# A nanobody against an Entamoeba Myb-like domain

A tryptophan on one of the helices is the landmark of this site on the target, a Myb-like domain-containing protein from Entamoeba. Just before it runs a loop with two aspartates, and the helices around it offer a mix of hydrophobic and polar side chains.

Target sequence: MSAFTKWTTSELLVLFEAIQYCQRTNQDDWEYVSDLVKRTMSETGMTMNEKYNKYGCASQYNEFEIQYRELATDKSIVDFAVNFLREKRVAELEKEIREREAHINELKSHLA

Starting nanobody (VHH): QGQLVESGGGLVQPGGSLRLSCADAGDEILFYLMAWYRQAPGKERELVARISVLGSKTYADFVKGRFTISRDNAKSTLYLQMNSLKPEDTAMYYCARAFKSDSTDESNFYWGQGTRVTVSA

Backbone model:
């Protein structure tokens, strides 16, 4: 089993959307999930990584489920994860925009 | 193949809780459908809960809201959290694993020895 680097919010979102798709289409196999993740990464220009194999996908699912099972309550952990990760990604982007705006304003003050 | 070993059964009062565990000596539960079944004296074995390879959960109608199936792949352990126990929950509880990763056919299951749960006032 290969060592796995930390998955970003975007990577986790791709993973859980792939799991959700496979559950809904009765393709209940980590190999199918891995194939979707790899395809999505390739199509969006992300660097391919061995952590996207079936073992890495299953391991990340397990870690998330253990960490968040109590917060998901009666909901599907996968449906919860997709919604949760979408919100987290939006918050990350908003923070990045605020930080970029602050930096631009700082640079403008030195030009004045 | 590994051996499924159940634990956590015992005597509990109505309204109480128990957590059943099922350990697999191998690390195979990650890739297989797993289930809990029960058999009360004089009755047929019946499904309690099932968890698919990708984590979809199915519960028998009598269970809704009271029991939760889960697994921890790092520990190779399946769990059944049982809350609000009733006398009719008294039974031998069995852990099961599919031979094939996606099978729900009981004839293709690998069974543990069971753990006894008694709910009595």
């Amino acid at each position: 089993m290969s060592a796995f680097t930390k998955w970003t919010t975007s990577e986790l979102l791709v993973l859980f959307e792939a799991i959700q798709y496979c559950q809904r289409t009765n393709q209940d196999d980590w190999e199918y999930v891995s194939d979707l993740v790899k395809r999505t990464m390739s199509e969006t220009g992300m660097t391919m990584n061995e952590k996207y194999n079936k073992y890495g996908c299953a391991s990340q699912y397990n870690e998330f489920e253990i960490q968040y099972r109590e917060l998901a309550t009666d909901k599907s952990i996968v449906d919860f994860a997709v919604n949760f990760l979408r919100e987290k990604r939006v918050a990350e982007l908003e923070k990045e925009i605020r930080e970029r705006e602050a930096h631009i304003n700082e640079l403008k003050s030195h030009l004045a | 193949q590994g051996q499924l070993v159940e634990s956590g059964g015992g005597l509990v009062q109505p309204g109480g809780s128990l957590r059943l565990s099922c350990a697999d000596a191998g690390d195979e539960i990650l890739f297989y459908l797993m289930a809990w079944y029960r058999q009360a004296p004089g009755k047929e074995r019946e499904l309690v809960a099932r968890i698919s390879v990708l984590g979809s959960k199915t519960y028998a109608d009598f269970v809704k809201g009271r029991f939760t199936i889960s697994r921890d792949n790092a520990k190779s352990t399946l769990y059944l959290q049982m809350n609000s126990l009733k006398p009719e929950d008294t039974a031998m509880y069995y852990c099961a694993r599919a031979f094939k990763s996606d099978s729900t056919d009981e004839s293709n299951f690998y069974w543990g020895q069971g753990t006894r749960v008694t709910v009595s006032a």

Nothing here comes from experiment: structures and binding effects alike are computational predictions. Residues are numbered sequentially along each chain, not by an antibody scheme.

In the starting model, the binder's CDR2 meets target W30 and D28. Binder S52 hydrogen-bonds to D28, V53 makes backbone hydrogen bonds to both, and L54 lies among target C22, Q23, D28, W30 and V33. From CDR1, L30 rests on target A58 and F31 on target W30, K54 and Y55, while framework N73 reaches target N62. Each design mutates the best binder so far, the incumbent, and is compared with it.

## Along CDR2

The first design, K57R, ranks worse than the start. The binder's lysine has no steady contact with the target, and the arginine variant cannot be placed with confidence, so the contacts do not explain why this conservative exchange costs anything.

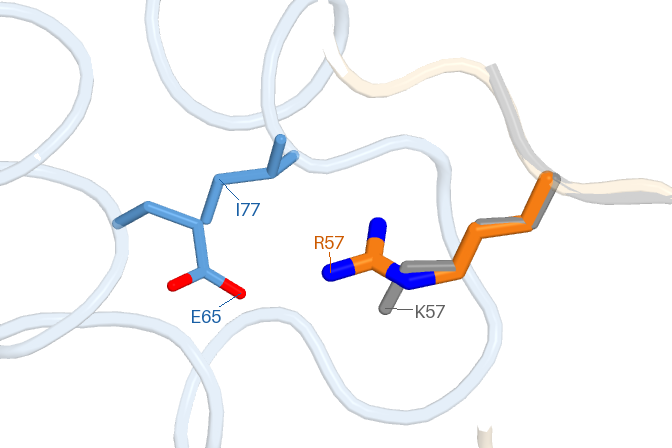
K57R laid onto the earlier design's pose near target E65 and I77, with the old side chain gray, the new one orange and target residues blue. Only one of the repeated predictions is pictured each time, with dashes for its possible hydrogen bonds; some don't hold up in repeat predictions, and the text doesn't count them.

V53A leaves predicted affinity about where it was. Alanine gives up the valine's packing against target D28 but keeps the backbone hydrogen bonds to D28 and W30, and binder S101 picks up a hydrogen bond to target D29. The main chain seems to do most of the work here. The incumbent keeps its valine.

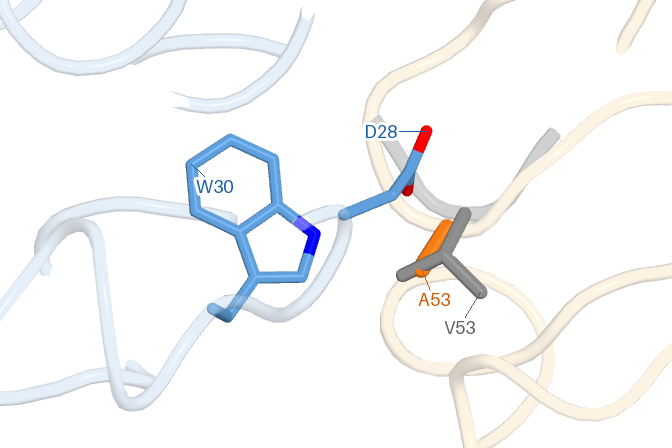
V53A beside target D28 and W30.

G55I is a predicted loss. The glycine only grazes target Q23 and Y61, and with isoleucine the complex has no reliable pose. The added bulk may be more than this part of the loop can accommodate.

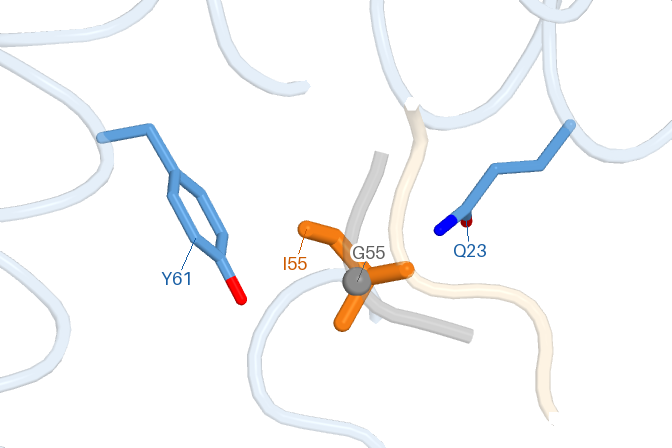
G55I with target Q23 and Y61.

## CDR3 and the acidic loop

With D102S, predicted affinity rises, and this design becomes the incumbent. The CDR3 aspartate makes no lasting contact, whereas the serine just brushes target D28; elsewhere, binder N73 stops packing against target N62. So light a touch hardly accounts for the gain. A likelier inference is that removing a negative charge eases repulsion from target D28 and D29.

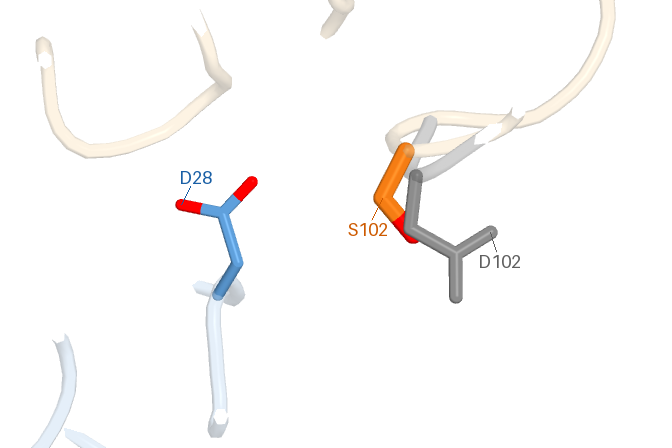
D102S near target D28.

## CDR1 and CDR2 around target W30

L30A/L54Y/S56H ranks far worse. In the incumbent, binder L30 lies against target A58 and Y61, S56 skims target Q23, and L54 fills the pocket formed by target C22, Q23, D28, W30 and V33. The variant, which has no dependable pose, shortens the CDR1 side chain while putting two rings into CDR2. Any of these mutations could contribute.

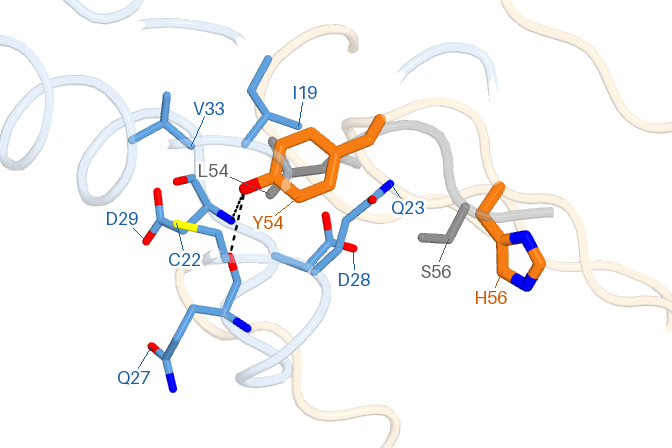
L54Y and S56H among target residues including C22, Q23, D28 and V33.

L30I/V53I/L54V brings a large predicted loss. Binder L30 and L54 start from the contacts just described, and V53 from packing against target D28 and W30; their replacements cannot be located with confidence. All three remain aliphatic, which suggests that shape matters as well as hydrophobicity, though no single mutation can be blamed.

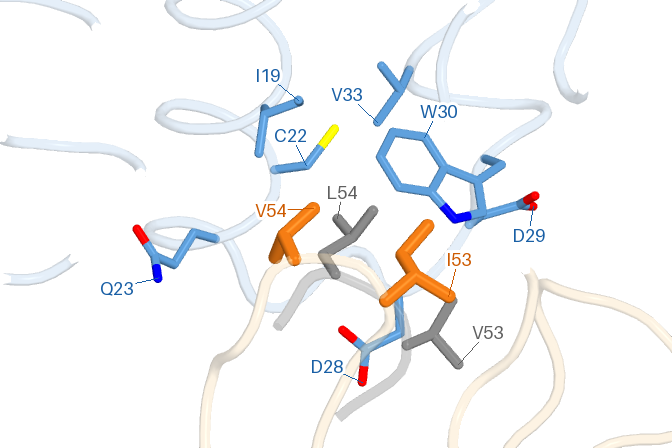
L54V and V53I with target residues including Q23, D28, W30 and V33.

Predicted affinity falls steeply with L54N alone. Besides filling its pocket, the leucine makes backbone hydrogen bonds to target Q23 and D28, and without it the model finds no convincing binding mode. Asparagine is similar in size and branching, so its polar amide is probably a poor substitute against target C22, W30 and V33.

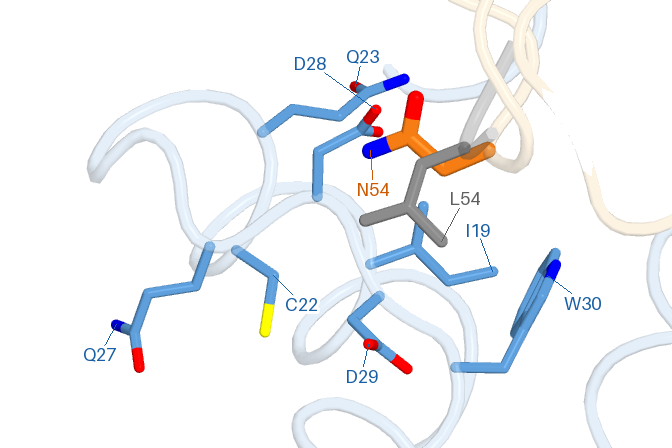
L54N laid onto the earlier design's pose, near target C22, Q23, D28 and W30.

V53E is also expected to hurt badly. The incumbent's valine makes a backbone hydrogen bond to target D28 and lies against D28 and W30. The glutamate's placement is uncertain, but it would bring a longer, negatively charged side chain up to the target's acidic loop, where repulsion is plausible.

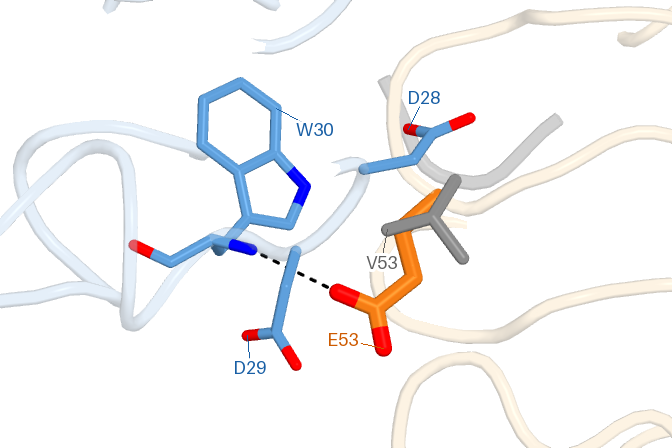
V53E beside target D28, D29 and W30.

L30Y/L54Q/G55N ranks far below the incumbent. It replaces the leucine on target A58 and Y61 with a large ring, the pocket leucine with an amide, and the glycine near target Q23 and Y61 with another amide. No trustworthy pose results. The glutamine recalls L54N, but the three effects cannot be separated.

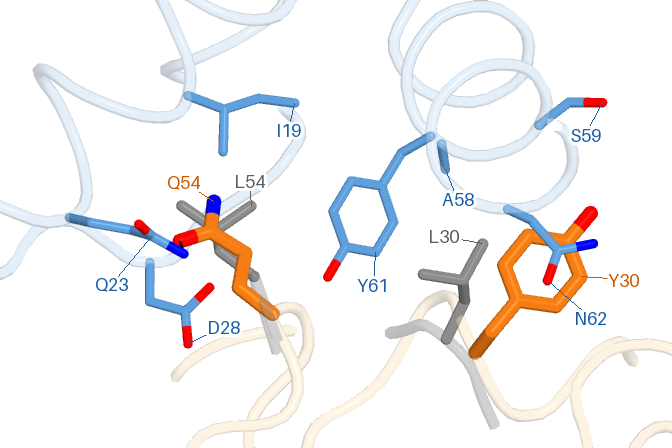
L54Q and L30Y with target residues including Q23, D28, A58 and Y61.

For L54K, the predicted loss is large. A lysine might seem a natural partner for target D28 and D29, yet the leucine's well-defined packing gives way to an unresolved interface. Presumably the position faces too far into the pocket, toward target W30 and V33, for a charged group to stay solvated.

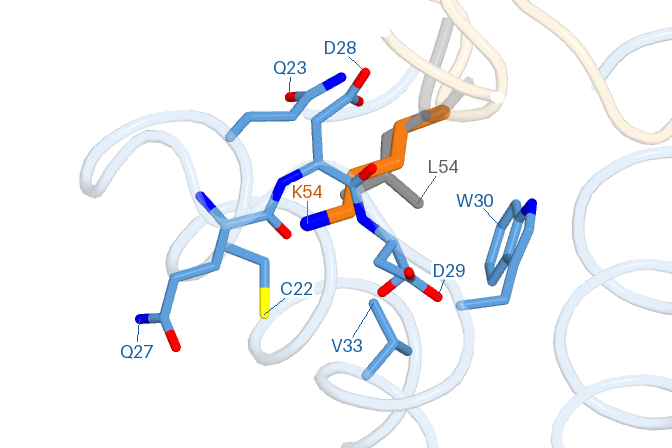
L54K laid onto the earlier design's pose, near target D28, D29, W30 and V33.

The opposite charge, L54E, ranks far worse too. Again there is no reliable pose to set against the leucine's contacts. Proximity to target D28 may add a penalty for glutamate, but since an amide and both charges all fare badly, the simplest reading is that the leucine's nonpolar fit is what they lack.

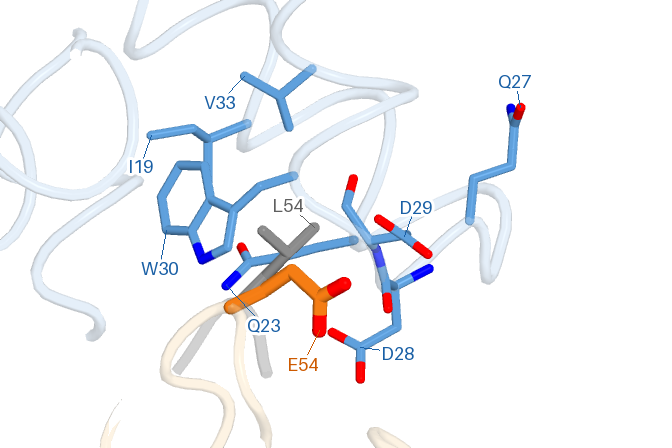
L54E laid onto the earlier design's pose, near target Q23, D28, W30 and V33.

In CDR1, F31W makes no appreciable difference to the ranking. Tryptophan covers the same target residues as phenylalanine: W30, K54, Y55 and A58. This patch apparently has room for a larger aromatic ring without rewarding it. The incumbent still differs from the start only by D102S.

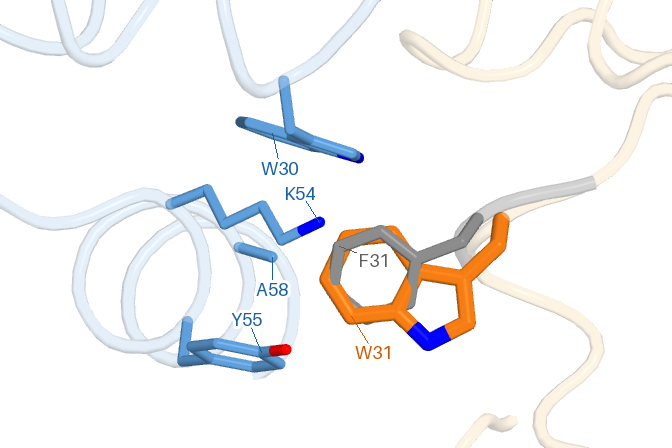
F31W against target W30, K54, Y55 and A58.

## Target Q23 and the helix bearing A58

S56V gives a predicted gain and is carried forward. Where the binder's serine scarcely reaches target Q23, valine packs against it. Glutamine has a polar tip but an aliphatic stem, and a small hydrophobic side chain may suit that stem at the edge of the pocket.

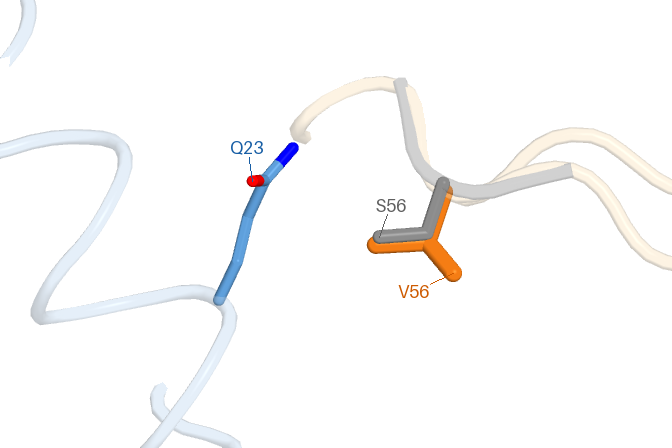
S56V beside target Q23.

L30I/V53A/F99K ranks better again and becomes the incumbent. Binder I30 keeps the leucine's backbone hydrogen bond to target W30 and its packing against A58 and Y61, while trading contact with target N62 for packing against W30. Binder A53 loses the valine's packing against target D28 but makes backbone hydrogen bonds to both D28 and W30, where the valine in the previous incumbent bonds only to D28. Position 99 in CDR3 has no steady contact before or after.

Elsewhere, binder S101 and S102 gain hydrogen bonds to the backbone of target D28, and S102 also bonds to its side chain. Framework R71, D72 and N73 lose their contacts with target R69, I66 and N62, respectively. The interface thus seems to shift toward the acidic loop. V53A alone is neutral in the starting background and the other two mutations are never isolated, so the credit belongs to the combination.

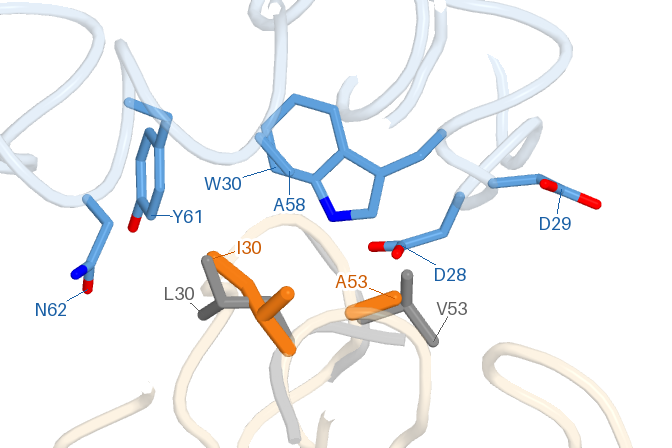
L30I and V53A with target D28, D29, W30, A58, Y61 and N62.

## The pocket and the neighbouring aromatic patch

L54T sends predicted affinity sharply down. Threonine keeps the backbone hydrogen bonds to target Q23 and D28, adds one to Y61, and bonds to Q23 and D28 through its side chain. It packs against target I19, D28 and W30, but no longer against C22, Q23 or V33. Binder I30 and F31 both come away from target A58, and binder A53 loses its bond to target D28, although S101 gains one to target D29. The new hydrogen bonds apparently cannot make up for an underfilled pocket and looser neighbours.

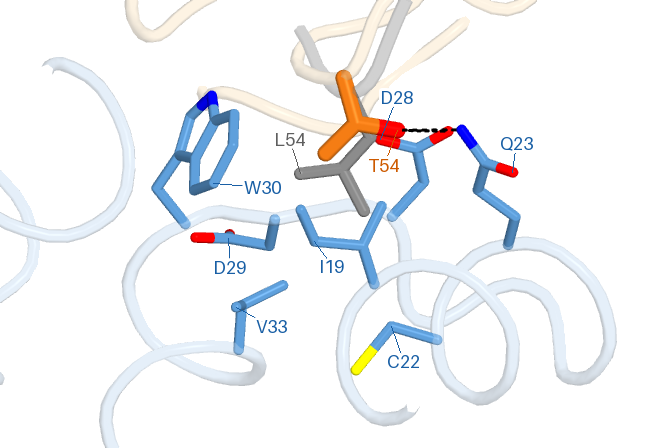
L54T among target I19, C22, Q23, D28, D29, W30 and V33.

F31I/A53N/L54I ranks far worse than the incumbent. It removes the ring that lies on target W30, K54, Y55 and A58, puts an amide beside target D28, and moves the branch point of the pocket side chain. The resulting pose is too uncertain to read. A need for leucine's particular shape would fit the outcome, but the other mutations may contribute just as much.

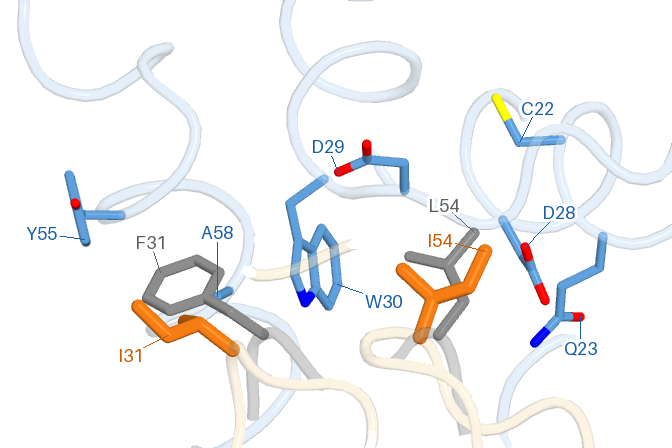
L54I and F31I with target residues including C22, D28, W30, Y55 and A58.

A large predicted loss follows from I30H/F31M/S101Y. Binder H30 keeps the backbone hydrogen bond to target W30 and the contact with A58, but stops packing against W30 and Y61. Binder M31 holds target W30, K54 and Y55 while losing A58. In CDR3, Y101 exchanges the serine's bond to the backbone of target D28 for packing against target D29 and a hydrogen bond to target K54. Thinner CDR1 packing is a reasonable explanation, though it cannot be disentangled from the CDR3 change.

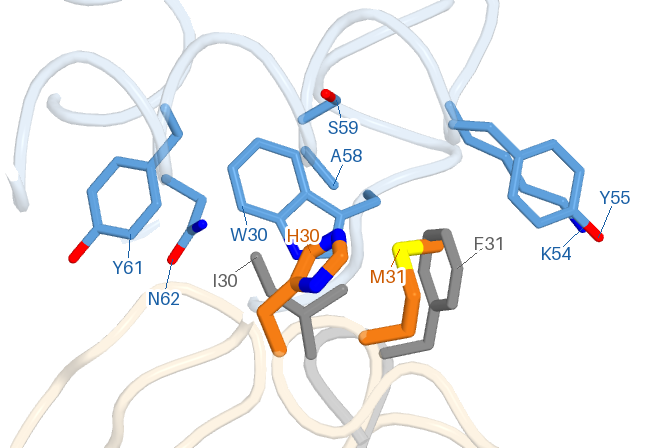
F31M and I30H with target residues including W30, K54, Y55, A58 and Y61.

## On either side of binder L54

G55V ranks about level with the incumbent and is not kept. Valine turns the glycine's glancing contact with target Y61 into real packing, while binder L54 gains packing against target D29 and loses it against Q23. These changes may cancel. Glycine is therefore not essential, and the loss with G55I could reflect either isoleucine's extra carbon or the different background.

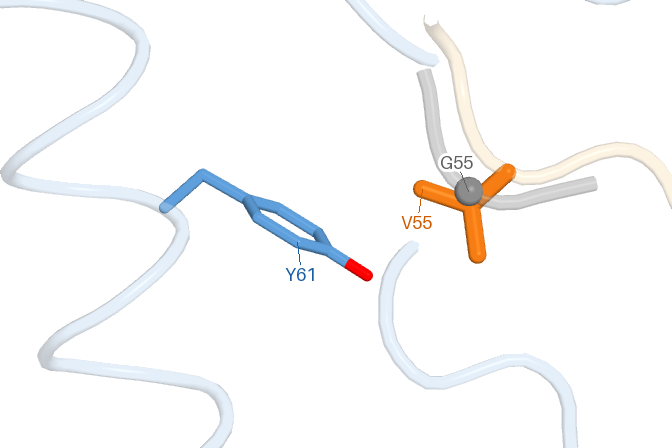
G55V beside target Y61.

Predicted affinity falls with A53G. Glycine keeps the backbone hydrogen bond to target W30 but loses the one to D28, and binder S101 switches from the backbone of target D28 to D29. Since alanine and valine both serve here, a small side chain may help hold the main chain in a bonding conformation that glycine leaves too flexible.

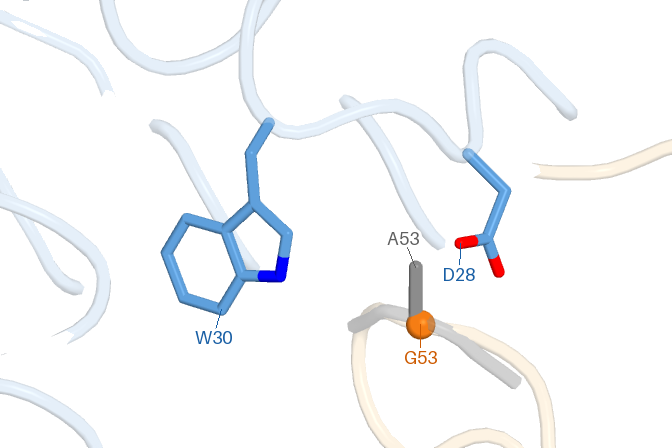
A53G beside target D28 and W30.

## The whole interface

The best design overall is L30I/V53A/S56V/F99K/D102S. It ranks far better than the start, and its interface is predicted with confidence.

Final sequence: QGQLVESGGGLVQPGGSLRLSCADAGDEIIFYLMAWYRQAPGKERELVARISALGVKTYADFVKGRFTISRDNAKSTLYLQMNSLKPEDTAMYYCARAKKSSSTDESNFYWGQGTRVTVSA

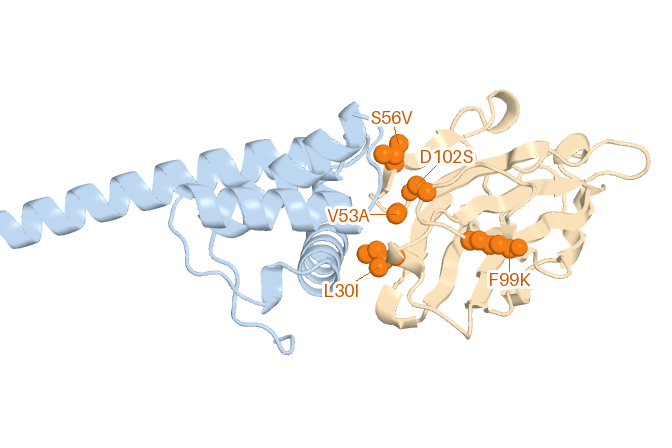
The whole final complex, with the target pale blue, the binder pale orange and the side chains that differ from the start as orange spheres.

The predictions favor a binder that surrounds target W30 with hydrophobic side chains and meets target D28 with neutral hydrogen-bonding groups. The clearest preference is for leucine at binder position 54, reaching target C22, W30 and V33. Every design that replaces it ranks far worse, although the hydrophobic alternatives appear only alongside other mutations. Around it in CDR2, the favored arrangement has S52 bonding to target D28, alanine or valine at 53, glycine or valine at 55, and valine at 56 against target Q23.

In CDR1, the models favor isoleucine or leucine at 30, against target A58 and Y61, and an aromatic ring at 31, over target W30, K54 and Y55. In CDR3, serines at 101 and 102 complete the hydrogen bonding around target D28. For predicted affinity, the things to avoid are polar or charged residues at binder position 54, glycine at 53, and negative charge at 53 or 102, next to the target's acidic loop.